Side-chain edits in a minibinder against an NAD(P)-dependent oxidoreductase

The binder covers a largely helical surface of an NAD(P)-dependent oxidoreductase, where aromatic and aliphatic side chains are bordered by loops and lysines. The starting design, 85 residues long, meets this surface with two helices and an N-terminal loop.

Target: MKKVAITGAEGTIGNVLREGLKKDYEIVSIDIGGTPAVDTANYKELYEAVDGADAIIHLAWDTEKENFRSGQINPDNVQMIYNVYQIATEKGIPRVITASSVHADNFYEWKGPGLLSAQRPNQVPDSPYGASKAFMEALGKYYSKKGLEVVAVRFGGINPENVPPAEAEDRIGKYERLVWLSHGDCVDLIKKCLEEPIPGNFAAIYAVSENEGKVHDTSNPVGWAPKDSAQTFGK

Starting binder: QFDPDDSDAEVMRNLFEAASALAEMMREDAEENGDPETRKQARQFMKFIYKILMKLAENNSGGSFNSSDFSEFKEVYEEFAERYR

Here is the predicted structure of the unmutated complex.
């Protein structure tokens, strides 16, 4: 049974993954609000907490100061990124899965042709938050050249209630529904990211459900195909 | 996936480009907010990024990078650092 360390384990995605993975994996929960508390921005604390892990899922992010609506950056978020990659490399932990974002590449202005690919060159983040996530992906690519397997998951909108956003008239509200990600599709993706080969040691994957009018190309090297749709979920 | 043909030099260039884009967004935020504390946080963040990139560049100087690749990255890096000194 693989041992999987999850930073930010008590956040929304962390709760979804701990519940969805608990039957198949030994989970090490890492959170600054946990018991015991572990600060991912503290190198020594994280180094000890991930001992013996087969993979790290890095979800920890201070969203109070740094989110896609604010114009602010929290340096602790960057420190955590560095710590996770460097510690995984030093300890020989073979794989890191990171929580990037759809905001790492501005999708509001995408005109085609086709769906917005995770493979397109020249990302254009839509915010300082998005830029920080793009930086995390680039640093992951750097560590992948050193042998670390890195999967950057560009999460859409996932909520505790597992409910698609209501239909909305405004542009932002419409896009929130388009990028919705169900709990089931999230867990299925992460299981595949934990188990499947990562060609070239690096992959970026859009994590949104099969929503009508979706903008993002969810093609990926791990065989994931989202099954839920915001339009039919719960009906 | 990312471009599988990326060389080490191309990967480092992408890191500097991503860091530069982030730095521009932070500069714009600090100017719009006009808040001394926000400016201080932006400067501390840029110093932190600078230290990480310096460490990564040093770790690669004795590896697969040749001296001309390192010199190119060092010049870009120093220009970036001077801009956000």
């Amino acid at each position: 049974m693989k041992k999987v360390a999850i930073t930010g384990a008590e956040g929304t995605i962390g709760n979804v993954l701990r519940e969805g993975l608990k039957k198949d994996y030994e989970i090490v929960s890492i959170d600054i609000g946990g018991t015991p508390a572990v600060d991912t921005a503290n190198y020594k604390e994280l180094y000890e907490a991930v001992d013996g892990a087969d993979a790290i899922i890095h979800l920890a992010w201070d969203t109070e100061k740094e989110n896609f609506r604010s114009g602010q950056i929290n340096p602790d978020n960057v420190q955590m990124i560095y710590n996770v990659y460097q510690i995984a490399t030093e300890k020989g932990i073979p794989r890191v899965i990171t929580a990037s974002s759809v905001h790492a590449d501005n999708f509001y202005e995408w005109k085609g042709p086709g769906l917005l690919s995770a493979q397109r060159p020249n990302q254009v983040p839509d915010s300082p938050y998005g830029a920080s996530k793009a930086f995390m992906e680039a640093l992951g690519k750097y560590y992948s050249k050193k042998g670390l397997e890195v999967v950057a998951v560009r999460f859409g909108g996932i909520n505790p209630e597992n409910v698609p956003p209501a239909e909305a008239e405004d542009r932002i509200g419409k896009y929130e529904r388009l990028v919705w990600l169900s709990h089931g599709d999230c867990v299925d993706l992460i299981k595949k990211c934990l188990e499947e080969p990562i060609p070239g040691n690096f992959a970026a994957i859009y994590a949104v459900s099969e929503n009508e009018g979706k903008v993002h190309d969810t093609s990926n090297p791990v065989g994931w195909a989202p099954k839920d749709s915001a339009q039919t979920f719960g009906k | 996936q990312f471009d599988p043909d990326d060389s080490d030099a191309e990967v480092m260039r992408n890191l500097f480009e991503a860091a530069s884009a982030l730095a521009e967004m932070m500069r714009e935020d600090a100017e719009e907010n006009g808040d001394p504390e926000t400016r201080k946080q932006a400067r501390q963040f840029m110093k932190f990024i600078y230290k990480i990139l310096m460490k990564l560049a040093e770790n690669n100087s004795g590896g697969s990078f040749n001296s001309s690749d390192f010199s190119e990255f060092k010049e870009v890096y120093e220009e970036f650092a001077e801009r956000y000194r």

All structures and outcomes here are computed predictions of the interface, not measurements. Each variant is made from the best design so far, the baseline, and compared with it. Edits always refer to binder residues.

1. Ala19Leu/Ile49Tyr/Ile52Phe ranks worse than the starting design. Originally, Ala19 in the first helix touches target Phe135, while Ile49 and Ile52 in the second meet target Val78, Phe135 and Tyr82. Three larger side chains may crowd this hydrophobic patch, but the variant cannot be placed reliably, so its contacts are unknown.

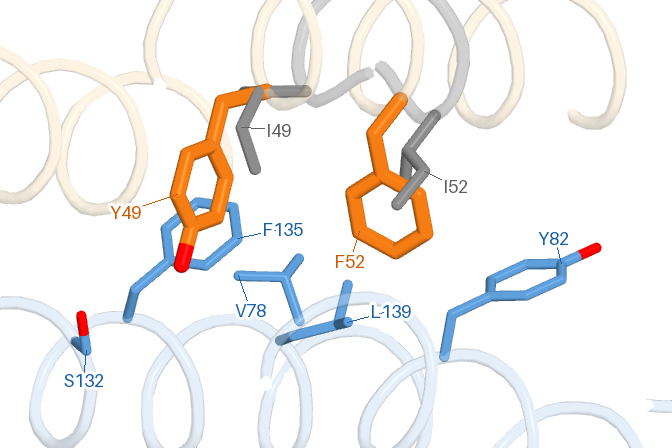
Ile52Phe and Ile49Tyr near target Val78, Tyr82 and Phe135, with old side chains gray, new ones orange and target residues blue. Each close-up shows one of several predicted models, with close polar atoms joined by dashes; the description keeps to bonds found in a majority of the models.

2. Asp6Ser/Leu15Asn/Lys55Ala weakens predicted binding. The edits remove the loop's salt bridge to target Lys141 and put a polar amide where Leu15 lies against target Phe135, Ala138, Leu139 and Tyr142. Lys55 only grazes target Tyr82. Asparagine is probably ill suited to so nonpolar a site, though the modelled pose is too uncertain to check this.

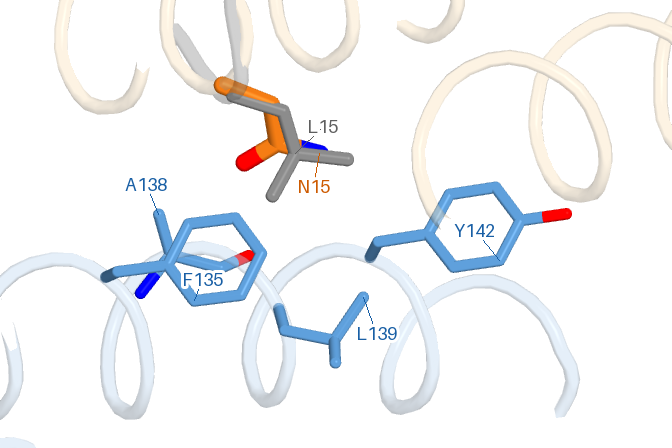
Leu15Asn beside target Phe135, Ala138, Leu139 and Tyr142.

3. Phe45Met ranks far better and becomes the baseline. In the second helix, Phe45 rests on target Ile73, Pro75 and Val78; methionine retains Pro75 and Val78, and binder Phe2 gains contact with target Glu137. A flexible chain may fit this uneven surface more easily than a rigid ring, letting the whole binder settle.

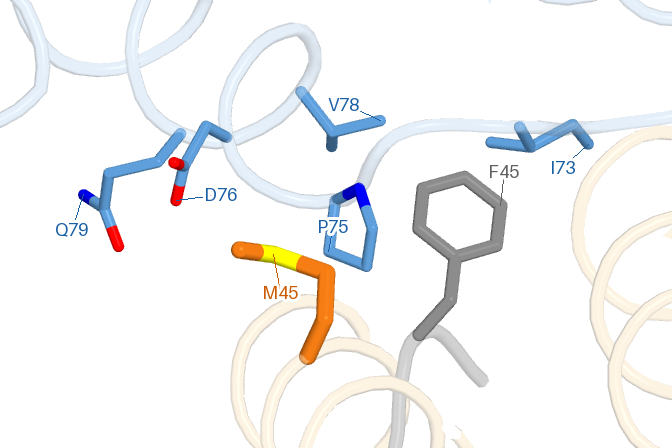
Phe45Met among target Ile73, Pro75 and Val78.

4. With Met25Thr/Met26Ala/Ile52Trp, predicted binding is weaker. In the first helix, Thr25 keeps target Pro128 but loses Ser127, and Ala26 nearly lets go of target Ile73. Trp52 extends from target Tyr82 to Leu139. Lost packing from the methionines or the bulk of the indole could be responsible.

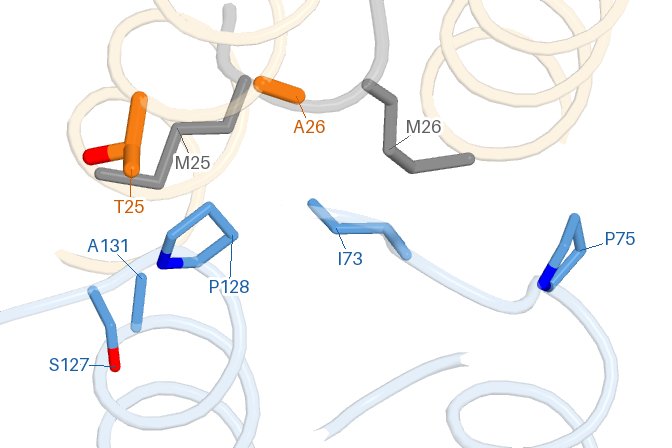
Met25Thr and Met26Ala near target Ile73, Ser127 and Pro128.

5. Phe2Trp/Asp29Tyr/Gln44Lys is predicted to strengthen binding and is carried forward. Tyr29 lies against the target loop at Gly71 and Gln72, which aspartate only brushes. Lys44 reaches target Pro75, whereas glutamine has no lasting contact. Trp2 only skims target Gln119 and Phe202, where Phe2 packs against Glu137 and Phe202. The added packing at 29 and 44 is a plausible cause, but neither edit is isolated.

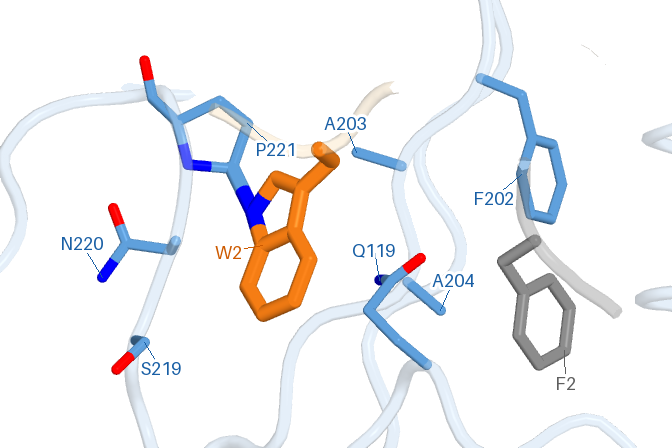
Phe2Trp near target Gln119 and Phe202, with the old binder laid onto the new pose.

6. Ala19Met/Leu22Val/Tyr29Asn ranks far worse. Leu22 spans target Ala131, Ser132 and Phe135, but valine reaches only Ala131. Met19 remains on target Phe135, and Asn29 gives up target Gln72 while hydrogen bonding to the Gly71 backbone. Binder Phe48 also loses target Tyr82. Shortening one side chain while lengthening its neighbour may spoil the first helix's fit.

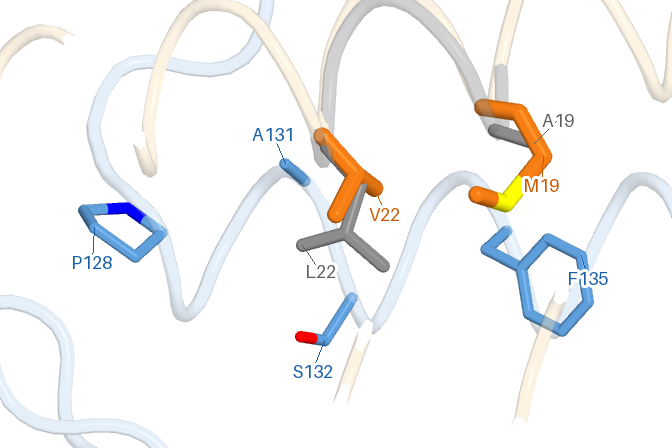
Leu22Val and Ala19Met facing target Ala131, Ser132 and Phe135.

7. Phe48Ile ranks better and sets a new baseline. The ring contacts target Val78, Gln79 and Tyr82, whereas isoleucine sits on Pro75 and Gln79. Elsewhere, binder Trp2 picks up target Ala204 and Met25 picks up target Pro125. As at position 45, a smaller aliphatic group seems to seat the second helix more comfortably.

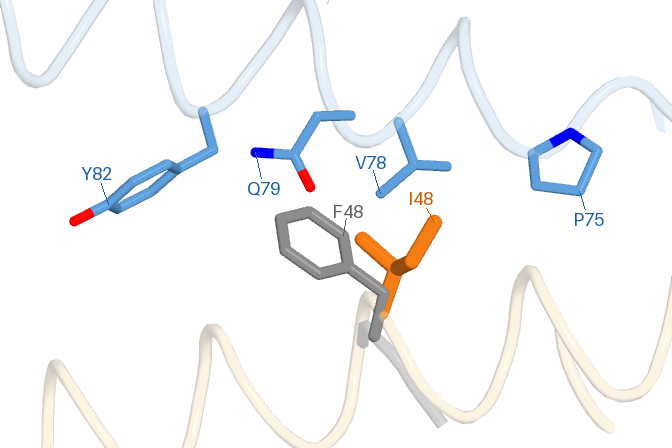
Phe48Ile alongside target Pro75, Val78, Gln79 and Tyr82.

8. Asp8Ile leaves predicted binding about the same and is set aside. At the start of the first helix, a salt bridge to target Lys145 gives way to packing against that lysine and Tyr142. Binder Pro4 gains a backbone hydrogen bond to Lys145, while the Ala204 and Pro125 contacts just acquired disappear. These exchanges apparently balance.

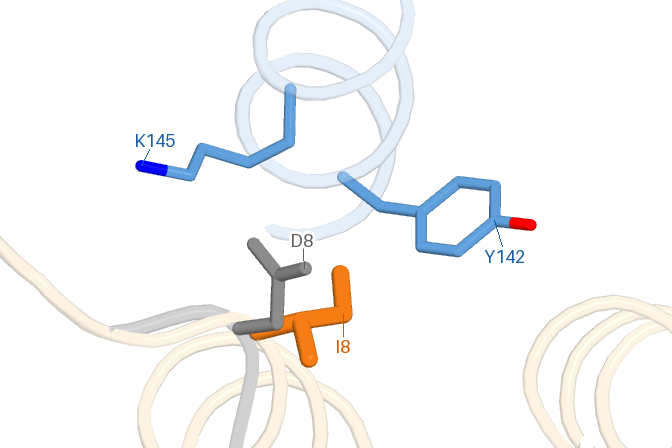
Asp8Ile next to target Tyr142 and Lys145.

9. Predicted binding is much weaker with Leu22Gly/Lys44Gly/Met45Leu. Gly22 retains only a trace of leucine's contact with target Ala131 and Ser132, and Gly44 scarcely meets target Pro75. Leu45 keeps target Ile73 and Val78 but loses Pro75, as does binder Gln41. Besides stripping away packing, the glycines may destabilize both helices.

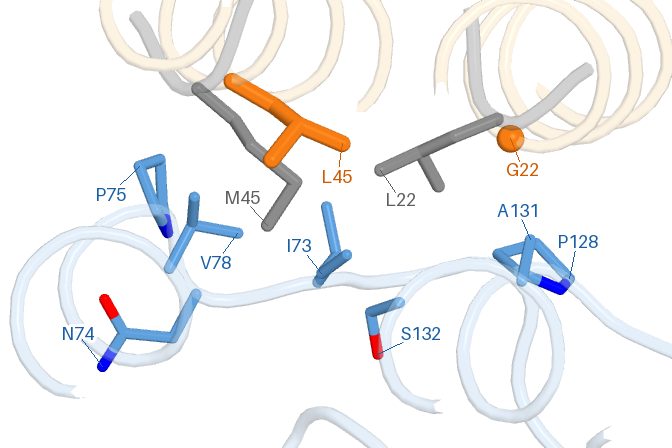
Met45Leu and Leu22Gly near target Ile73, Pro75, Val78 and Ala131.

10. Val11Ala/Asn14Glu/Ala21Thr ranks about level with the baseline, which stands. Along the first helix, Ala11 keeps target Lys145 but loses Lys141 and Tyr142. Glu14 forms a salt bridge with Lys141, replacing a faint contact with target Ala138, and Thr21 newly reaches target Pro125. The gains may simply offset the lost valine packing.

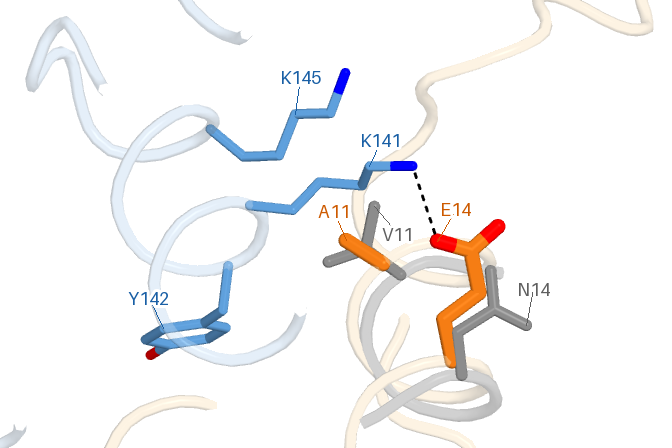
Val11Ala and Asn14Glu by target Lys141, Tyr142 and Lys145.

11. Trp2Glu/Met25Ala/Ile49Val makes little difference to predicted binding and is not kept. Glu2 abandons the tryptophan's contacts with target Gln119, Phe202, Ala203 and Ala204. Ala25 holds only target Pro128, while Val49 preserves target Val78 and Phe135. New contacts from binder Leu15, Met26 and Tyr29 may compensate, suggesting that the large side chains at 2 and 25 are dispensable.

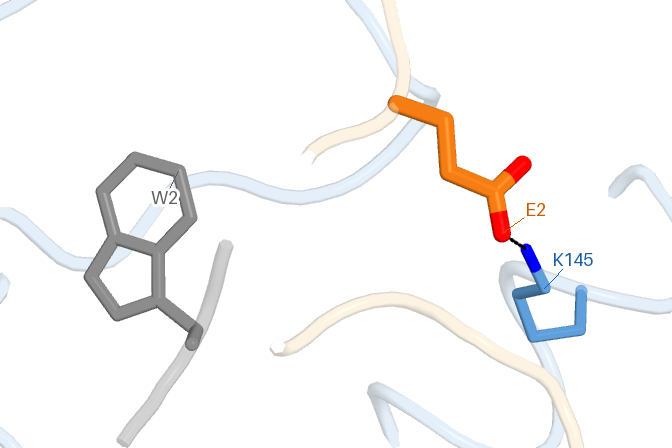
Trp2Glu with target Lys145, the old binder laid onto the new pose.

12. Asp6Trp/Ala18Trp/Ile52Trp is predicted to weaken binding greatly. Trp18 spreads over target Gln123, Pro125, Ala134 and Ala138, where alanine makes only light contact. Trp6 and Trp52 merely retain the backbone hydrogen bond to target Lys145 and the packing on target Tyr82, respectively. Binder Trp2, Val11 and Tyr29 each lose contact with part of the target, so the indoles may wedge the binder out of position.

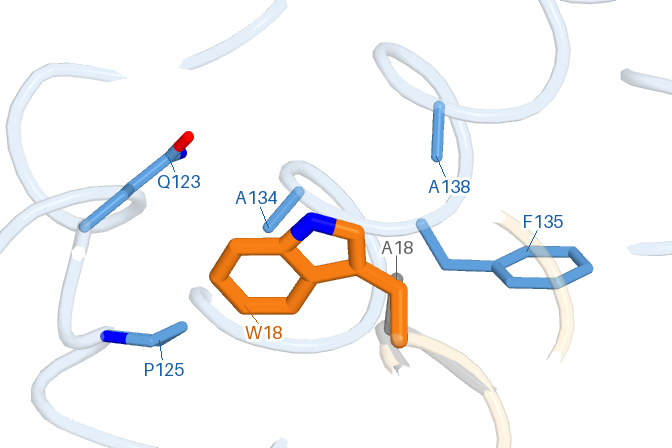
Ala18Trp against target Gln123, Pro125, Ala134 and Ala138.

13. Gln1His/Ile52Tyr/Leu56Lys also ranks far worse. His1 stays on target Pro121 but loses a backbone hydrogen bond with target Arg120. Tyr52 and Lys56 remain on target Tyr82 and Tyr142 and add hydrogen bonds to target Gln79 and Gln86. The contacts do not readily explain the drop, although partly burying a charge in place of leucine could be costly.

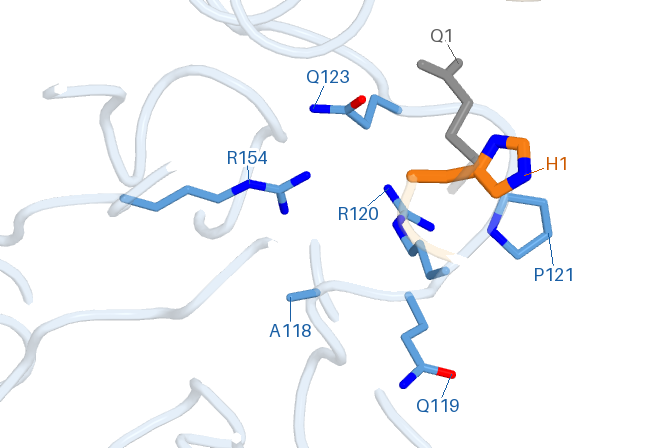
Gln1His near target Gln119, Arg120 and Pro121.

14. Asp8Ile/Thr38Lys/Met54Arg strengthens predicted binding and becomes the baseline. Ile8 again trades the salt bridge for packing on target Tyr142 and Lys145. Because that edit alone is neutral, the gain appears to need one or both of the others, yet neither position steadily touches the target, before or after. Their effect may be indirect: binder Leu53 now meets target Phe135, and Tyr29 moves its hydrogen bond from the backbone of target Ser70 to that of Ile73.

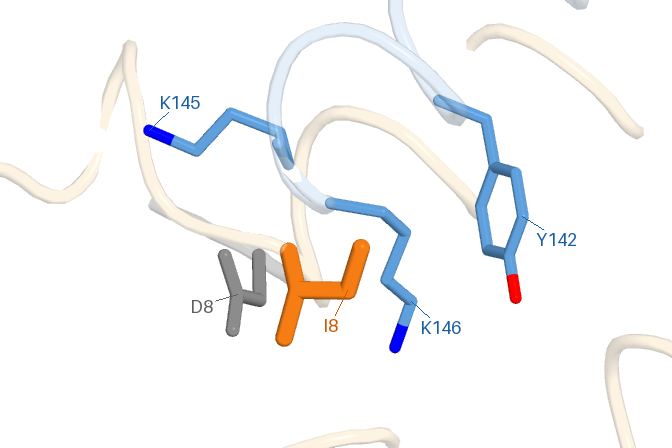
Asp8Ile beside target Tyr142, Lys145 and Lys146.

15. Gln1Gly/Val11Ala/Met26His ranks worse. Position 1 stays clear of the target, and Ala11 keeps target Tyr142 but loses Lys141 and Lys145. His26 exchanges methionine's packing on target Ile73 and Pro128 for contact with Gln72 and hydrogen bonds to that loop. Binder Tyr29 and Gln41 also leave Ile73, and the polar contacts probably fail to repay the lost hydrophobic cover.

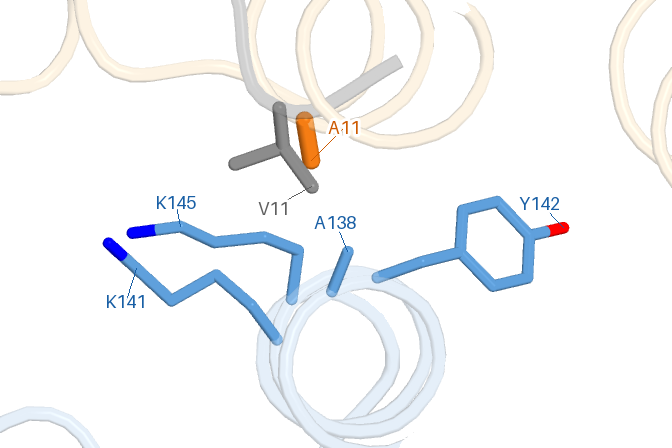
Val11Ala facing target Lys141, Tyr142 and Lys145.

16. With Gln1Gly/Met25Ser/Ala30Leu/Ile49Val, predicted binding is stronger, and the edits are kept. Ser25 hydrogen bonds to the backbone of target Ser127, replacing methionine's packing on Ser127 and Pro128. Binder Tyr29 shifts onto Pro128, and Ala42 meets target Ile73. Leu30 and Gly1 make only glancing contacts, with Ile73 and the target's Gln119 loop respectively, while Val49 retains target Val78 and Phe135. The small serine may make room for the tyrosine, but no single edit can be credited.

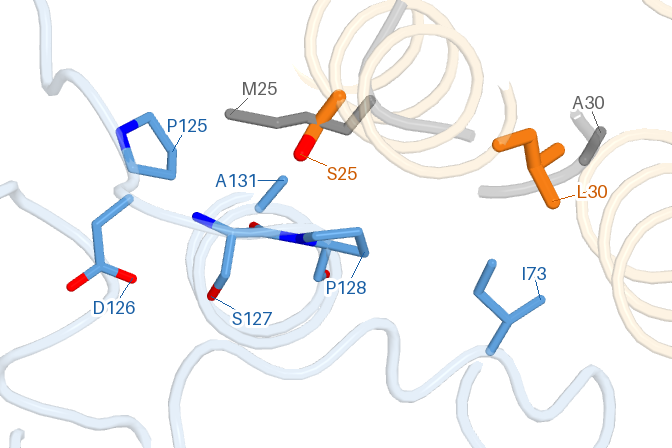
Met25Ser and Ala30Leu near target Ile73, Ser127 and Pro128.

Variant 16 is the best design overall, combining the edits of variants 3, 5, 7, 14 and 16. It ranks far better than the start, and its interface is predicted with confidence.

Final binder: GWDPDDSIAEVMRNLFEAASALAESMREYLEENGDPEKRKQARKMMKIVYKILRKLAENNSGGSFNSSDFSEFKEVYEEFAERYR

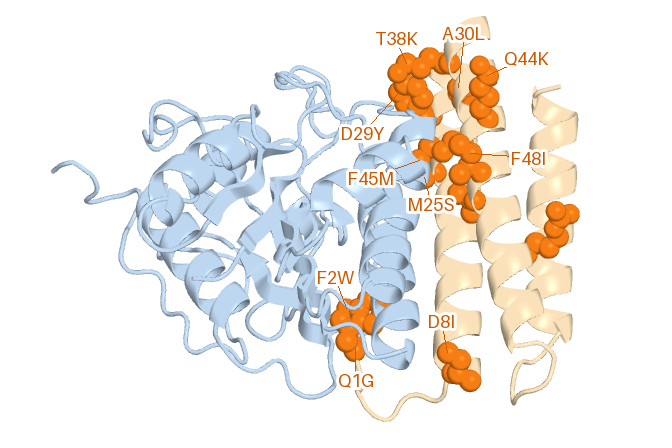
The final complex, with the target pale blue, the binder pale orange and side chains that differ from the start as orange spheres.

The predictions favor a hydrophobic face of modestly sized side chains. On the first helix, Leu15, Ala19 and Leu22 cover the target from Ala131 to Leu139, around Phe135. On the second, Val49, Ile52, Leu53 and Leu56 meet target Val78, Tyr82, Phe135 and Tyr142. The clearest preferences, each from a single edit, are methionine at 45 and isoleucine at 48 over phenylalanine, against target Pro75, Val78 and Gln79.

At the edges, the favored design covers target Ser70, Gly71, Ile73 and Pro128 with Met26 and Tyr29, and offers Ser25 to the Ser127 backbone. Target Lys141 and Lys145 accept nonpolar packing from Ile8 and Val11 and hydrogen bonds from the N-terminal loop's backbone, with no evident need for salt bridges.

The predictions disfavor aromatics at 52, added bulk at 18 or 19, shorter side chains at 22 or 26, and polar replacements at 15, 26 or 56. These cautions all come from combined edits and are correspondingly less certain.